# Substitutions in a minibinder against a Nitrospira MEKHLA domain-containing protein

The target is a MEKHLA domain-containing protein from Nitrospira sp.

Target sequence: MESRPWSEPCIVEWSHRLMESYHYWIGQDLIDRAGDRKAQALRLFEASVVVVSHGVESDPILNYGNQGALDLWELSWEEFIQTPSRLTAEADDRTERRRMLEQAKLTGYFDGYRGVRISSTGKRFLVEQAVIWNVIDPAGHRIGQAAMFSQWSYLG

Starting binder sequence: GVRDLFERVLEIFENMTEEKFEELLEVYEEIKEKLGDYLDEEELEDLEELLEMIGEDFDFDDPEAQDSYFYNIVREAFIVILMEVILRYEEANQ

None of these binders has been made or assayed; all structures and binding effects are predictions.

## Alanine 77 to leucine

With leucine replacing Ala77 in binder helix 4, the variant scores below its parent, the starting design, and is discarded. Alanine only grazes target Arg97, and with leucine no reliable pose emerges, perhaps for lack of room.

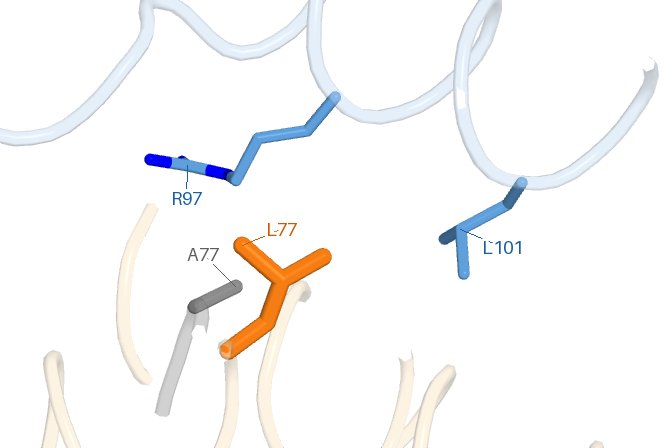
Alanine 77 (gray) to leucine (orange), with target Arg97 and Leu101 (blue). In every panel, a dashed line is a polar contact in that particular model; a bond that most other predictions lack is treated as absent in the text.

## Isoleucine 79 to threonine

Threonine at position 79 in helix 4 scores about level with the parent, which stays. Ile79 only brushes target Ser58, Asp59 and Pro60, and threonine makes no lasting contact, so there seems little to lose.

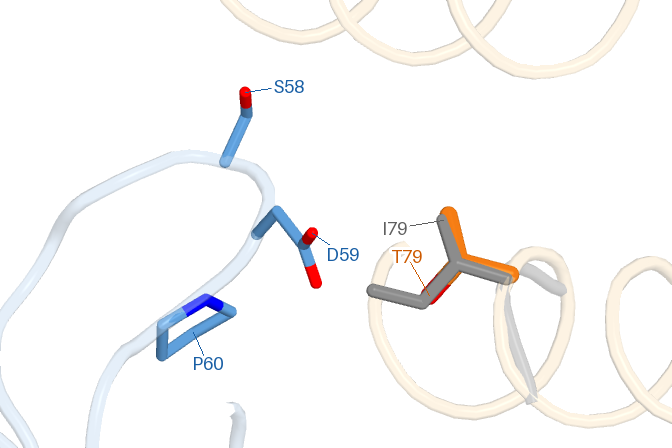
Isoleucine 79 to threonine, with target Ser58, Asp59 and Pro60.

## Phenylalanine 70 to aspartate and isoleucine 79 to tyrosine

Aspartate 70 and tyrosine 79, both in helix 4, give a better predicted binder, which becomes the parent. Tyr79 hydrogen-bonds to the target's Ser58 backbone and rests against its Arg86. Asp70 gives up most of Phe70's packing with target Leu101, Ala104 and Lys105. The gain may outweigh the loss, but neither substitution is tried alone.

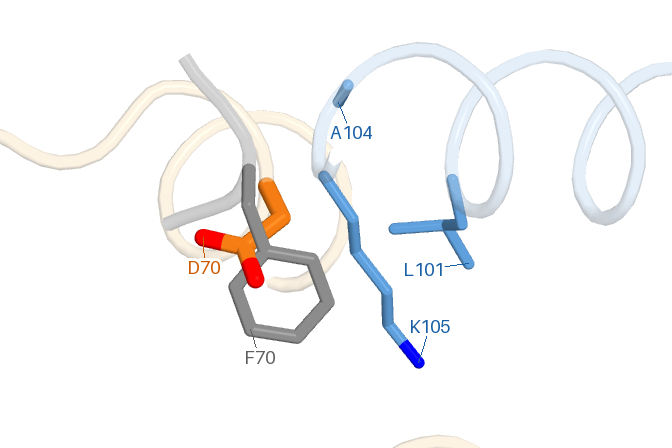
Phenylalanine 70 to aspartate, with target Leu101, Ala104 and Lys105.

## Arginine 75 to lysine and glutamate 84 to lysine

Lysines at positions 75 and 84 in helix 4 score far below the parent and are dropped. Arg75 and Glu84 hydrogen-bond to the target backbone at Ser58 and Ala91, respectively. Lysine has neither arginine's branched donor group nor glutamate's acceptors, which may explain why the variant cannot be placed reliably.

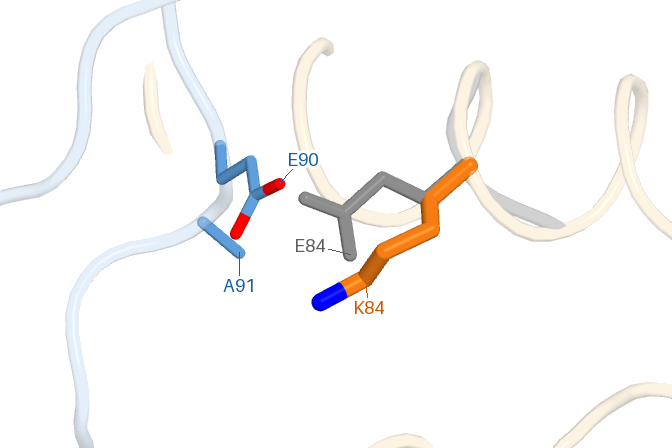
Glutamate 84 to lysine, overlaid on the parent's pose, with target Glu90 and Ala91.

## Phenylalanine 13 to tyrosine

Tyrosine at position 13 in helix 1 makes a poorer predicted binder, so phenylalanine stays. Both rings merely skim target Ser58, and the contacts do not explain the decline.

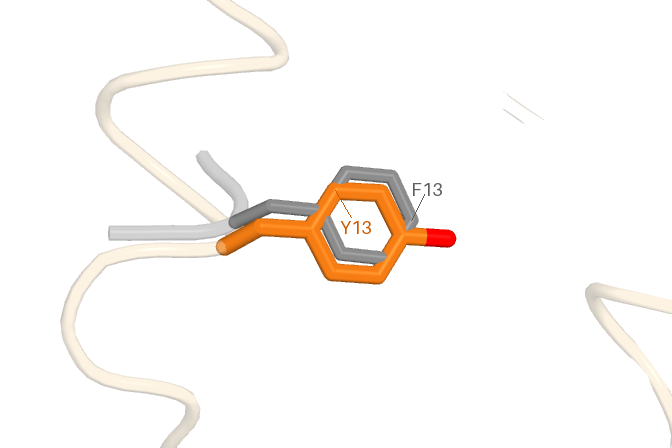
Phenylalanine 13 to tyrosine, with no target residue near enough to draw.

## Phenylalanine 6 to tyrosine

The modelled interaction gets far weaker with tyrosine at position 6 in helix 1, and the parent stands. Phe6 lies against target Arg86, whereas the variant has no dependable pose. The added hydroxyl may lack space or a polar partner.

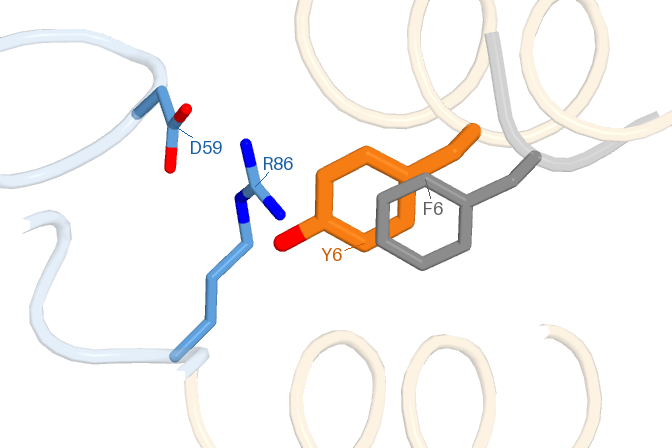
Phenylalanine 6 to tyrosine, with target Asp59 and Arg86.

## Glutamate 14 to alanine and arginine 75 to alanine

Alanines at position 14 in helix 1 and position 75 score far below the parent and are rejected. Glu14 hardly reaches target Ser58, while Arg75 both packs and hydrogen-bonds there. The variant's placement is uncertain; losing arginine is a plausible cause, though not an isolated one.

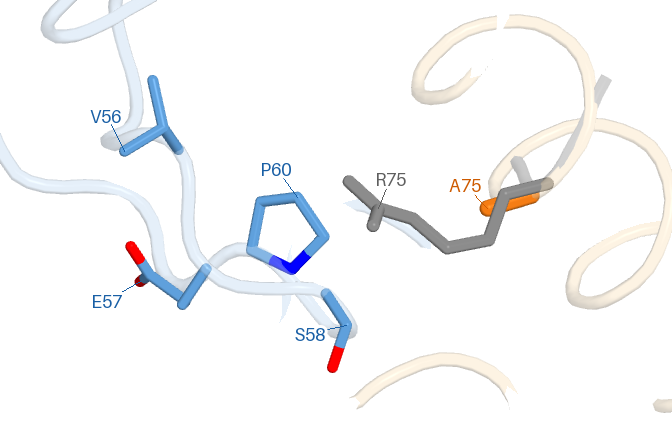
Arginine 75 to alanine, with target Val56, Glu57, Ser58 and Pro60.

## Isoleucine 73 to phenylalanine and glutamate 84 to arginine

Phenylalanine 73 with arginine 84, both in helix 4, gives a far poorer predicted binder, which is discarded. Ile73 nestles against target Met100 and Leu101, and Glu84 against target Glu90 and Ala91. Either extra bulk or reversed charge could account for the lack of a credible complex.

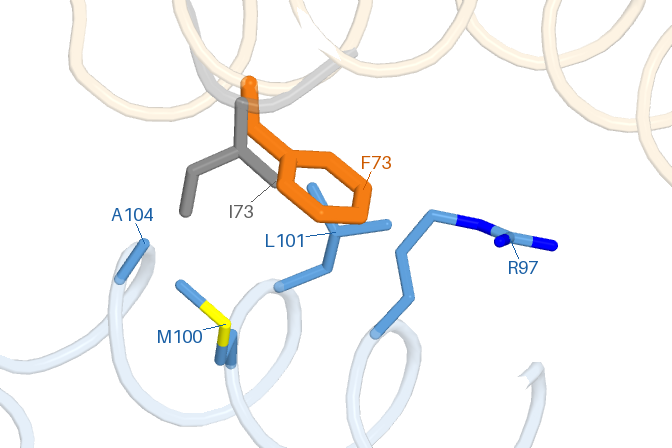
Isoleucine 73 to phenylalanine, overlaid on the parent's pose, with target Arg97, Met100, Leu101 and Ala104.

## Aspartate 67 to glutamate and isoleucine 73 to tryptophan

With glutamate at loop position 67 and tryptophan at 73, the modelled interaction gets far weaker, and neither is kept. Asp67 only grazes target Arg142, whereas Ile73 occupies the hydrophobic patch. No reliable pose remains, again suggesting crowding at 73, although both aromatic replacements come with a second substitution.

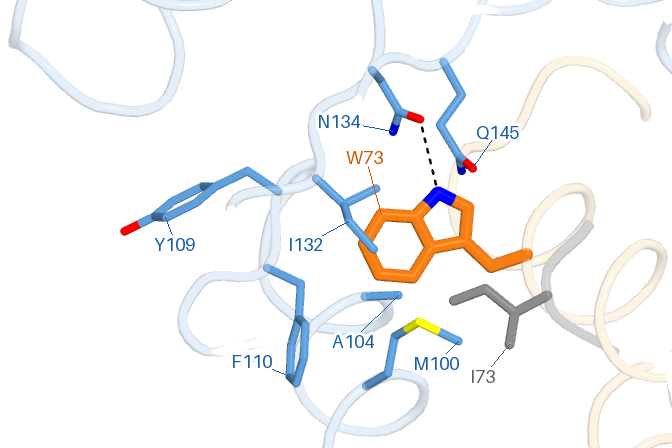
Isoleucine 73 to tryptophan, with target residues including Met100, Ala104 and Ile132.

## Tyrosine 69 to phenylalanine

Phenylalanine at position 69 in helix 4 scores above the parent and is carried forward. The ring keeps tyrosine's contacts with target Ala104, Gly108, Tyr109 and Asn134 and adds Ile132 and Gln145. Binder Asp70 and Val74 also gain packing. Removing the hydroxyl probably lets the ring settle more closely into this partly hydrophobic site.

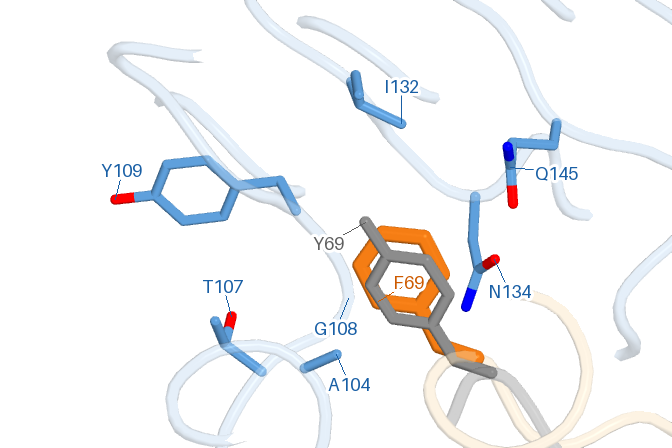
Tyrosine 69 to phenylalanine, with target residues including Ala104, Tyr109, Ile132 and Gln145.

## Leucine 50 to tyrosine and asparagine 72 to phenylalanine

Tyrosine 50 in helix 3 and phenylalanine 72 in helix 4 make a far poorer predicted binder, leaving the parent unchanged. Leu50 brushes target Arg97, and Asn72 leans on target Arg142. The variant has no trustworthy pose; either ring may be too large.

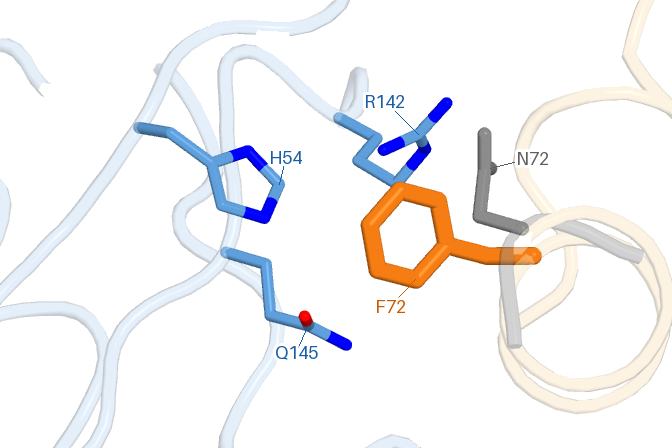
Asparagine 72 to phenylalanine, with target His54, Arg142 and Gln145.

## Glutamate 76 to leucine and glutamate 84 to aspartate

The helix 4 pair of leucine 76 and aspartate 84 scores far below the parent and is dropped. Leucine cannot reproduce Glu76's hydrogen bond to target Ser85, and aspartate may be too short to reach the backbone of target Ala91. Either could explain the unresolved pose.

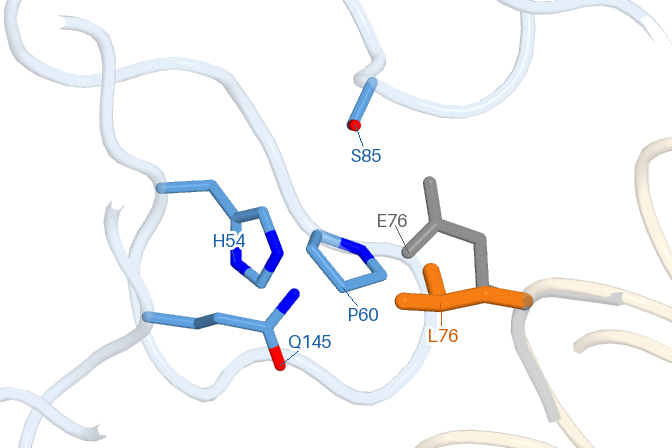
Glutamate 76 to leucine, overlaid on the parent's pose, with target His54, Pro60, Ser85 and Gln145.

## Phenylalanine 69 to tyrosine and arginine 75 to leucine

Restoring tyrosine 69 while introducing leucine 75 makes the modelled interaction far weaker, so the parent stays. This variant cannot be placed reliably, yet only Leu75 distinguishes it from the previous parent. That implicates the loss of Arg75, whose hydrogen bonds to the target backbone at Glu57 and Ser58 leucine cannot supply.

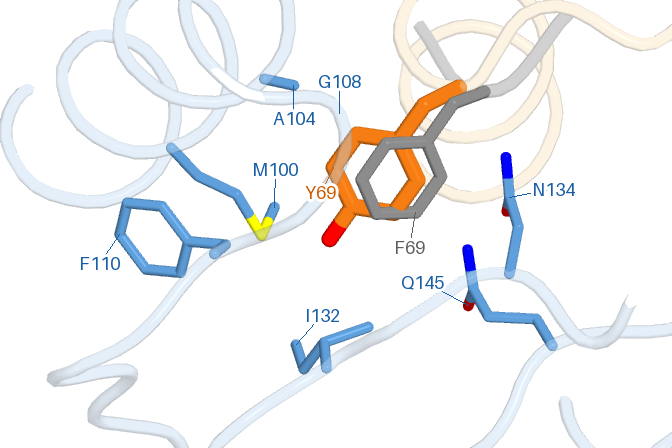
Phenylalanine 69 to tyrosine, with target residues including Ala104, Ile132, Asn134 and Gln145.

## Glutamate 49 to arginine

Arginine at position 49 in helix 3 scores far below the parent and is rejected. Glu49 forms a salt bridge with target Arg98, while Arg49 finds no stable partner. A positive side chain is probably repelled by this arginine-rich target helix.

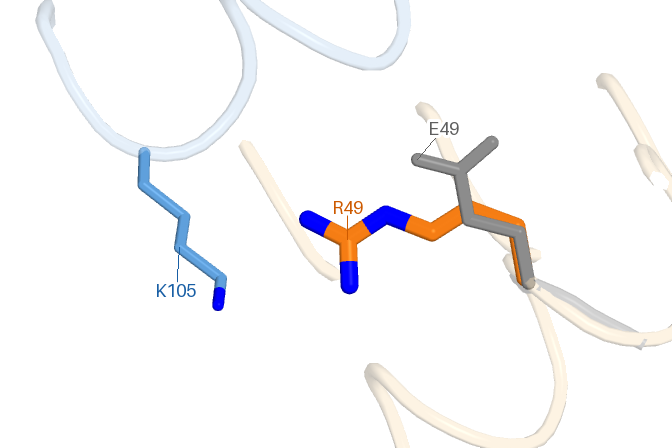
Glutamate 49 to arginine, with the parent overlaid on the new pose and target Lys105 drawn.

## Aspartate 70 to phenylalanine and leucine 87 to aspartate

With phenylalanine back at 70 and aspartate at 87 in helix 4, the modelled interaction gets stronger, and both are kept. Phe70 adds target Leu101 to Asp70's contacts with target Ala104 and Lys105. Neither residue at binder position 87 holds a target contact, so hydrophobic packing is a plausible explanation, though the effects are not separated.

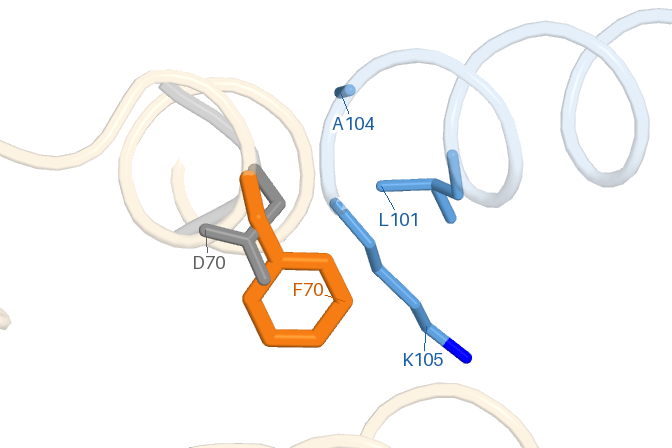
Aspartate 70 to phenylalanine, with target Leu101, Ala104 and Lys105.

## Asparagine 72 to serine and arginine 88 to lysine

Serine 72 and lysine 88, both in helix 4, yield a better predicted binder and a new parent. Where Asn72 simply rests against target Arg142, the compact Ser72 hydrogen-bonds to it and to target Gln145. These bonds may explain the gain, but position 88, although without lasting target contacts, could contribute indirectly.

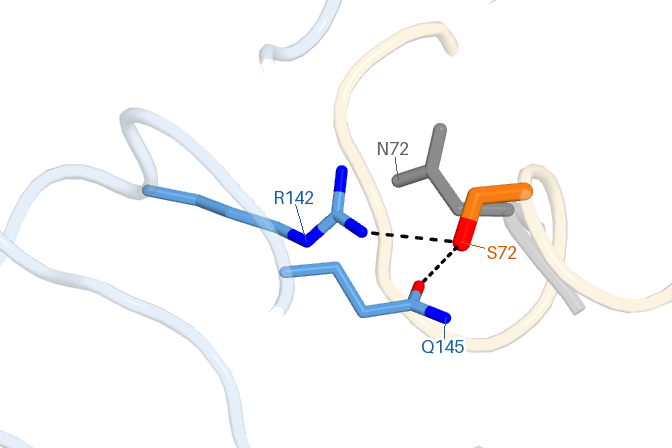
Asparagine 72 to serine, with target Arg142 and Gln145.

## Phenylalanine 13 to leucine and leucine 50 to phenylalanine

The variant with leucine 13 and phenylalanine 50 scores far below the parent and is discarded. Phe50 packs against target Arg97, which Leu50 only skims, while Leu13 loses a faint contact with target Ser58. Despite some gains elsewhere, binder Phe6 and Leu10 lose their packing with target Arg86 and Asp59, suggesting that helix 1 shifts.

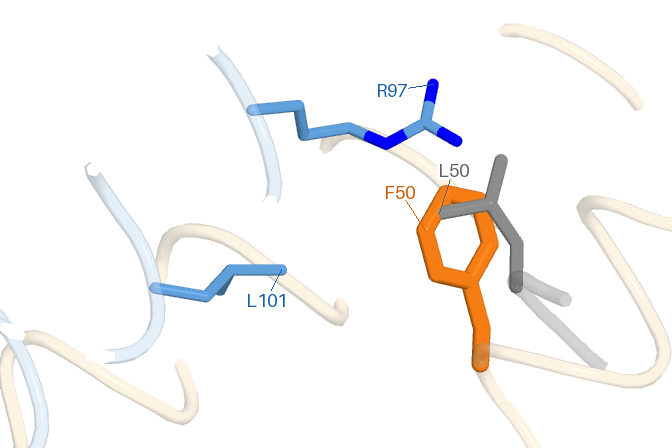
Leucine 50 to phenylalanine, with target Arg97 and Leu101.

## The resulting design

The best design scores far above the start and has a confidently predicted interface. It carries tyrosine 69 to phenylalanine, asparagine 72 to serine, isoleucine 79 to tyrosine, leucine 87 to aspartate and arginine 88 to lysine.

Final binder sequence: GVRDLFERVLEIFENMTEEKFEELLEVYEEIKEKLGDYLDEEELEDLEELLEMIGEDFDFDDPEAQDSFFYSIVREAFYVILMEVIDKYEEANQ

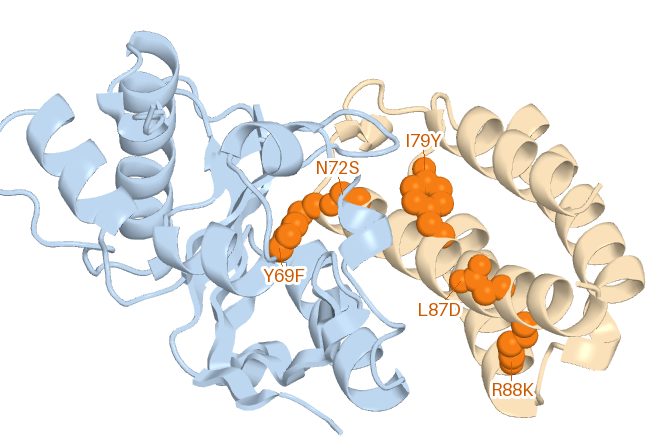
The final complex, with the target pale blue, the binder pale orange and side chains differing from the start as orange spheres.

## What this target wants from a binder

The predictions favor a hydrophobic face on binder helix 4, with Phe69, Phe70, Ile73 and Val74 covering the target around Leu101 and Ala104. Beside it they favor hydrogen-bonding side chains: Ser72 and Glu76 for polar target side chains, and Arg75, Tyr79 and Glu84 for the backbone of target loops. Helix 3 supplies acids, with Glu45, Asp46, Glu49 and Asp57 facing the target's Arg94, Arg97, Arg98 and Lys105. Helix 1 adds Phe6 against target Arg86.

The clearest things to avoid in the binder are arginine at 49, leucine at 75 or 77, and tyrosine for phenylalanine at 6, 13 or 69. Aromatic rings at 50, 72 or 73 and replacements for Glu76 or Glu84 also appear unfavorable, although those predictions come only from paired substitutions.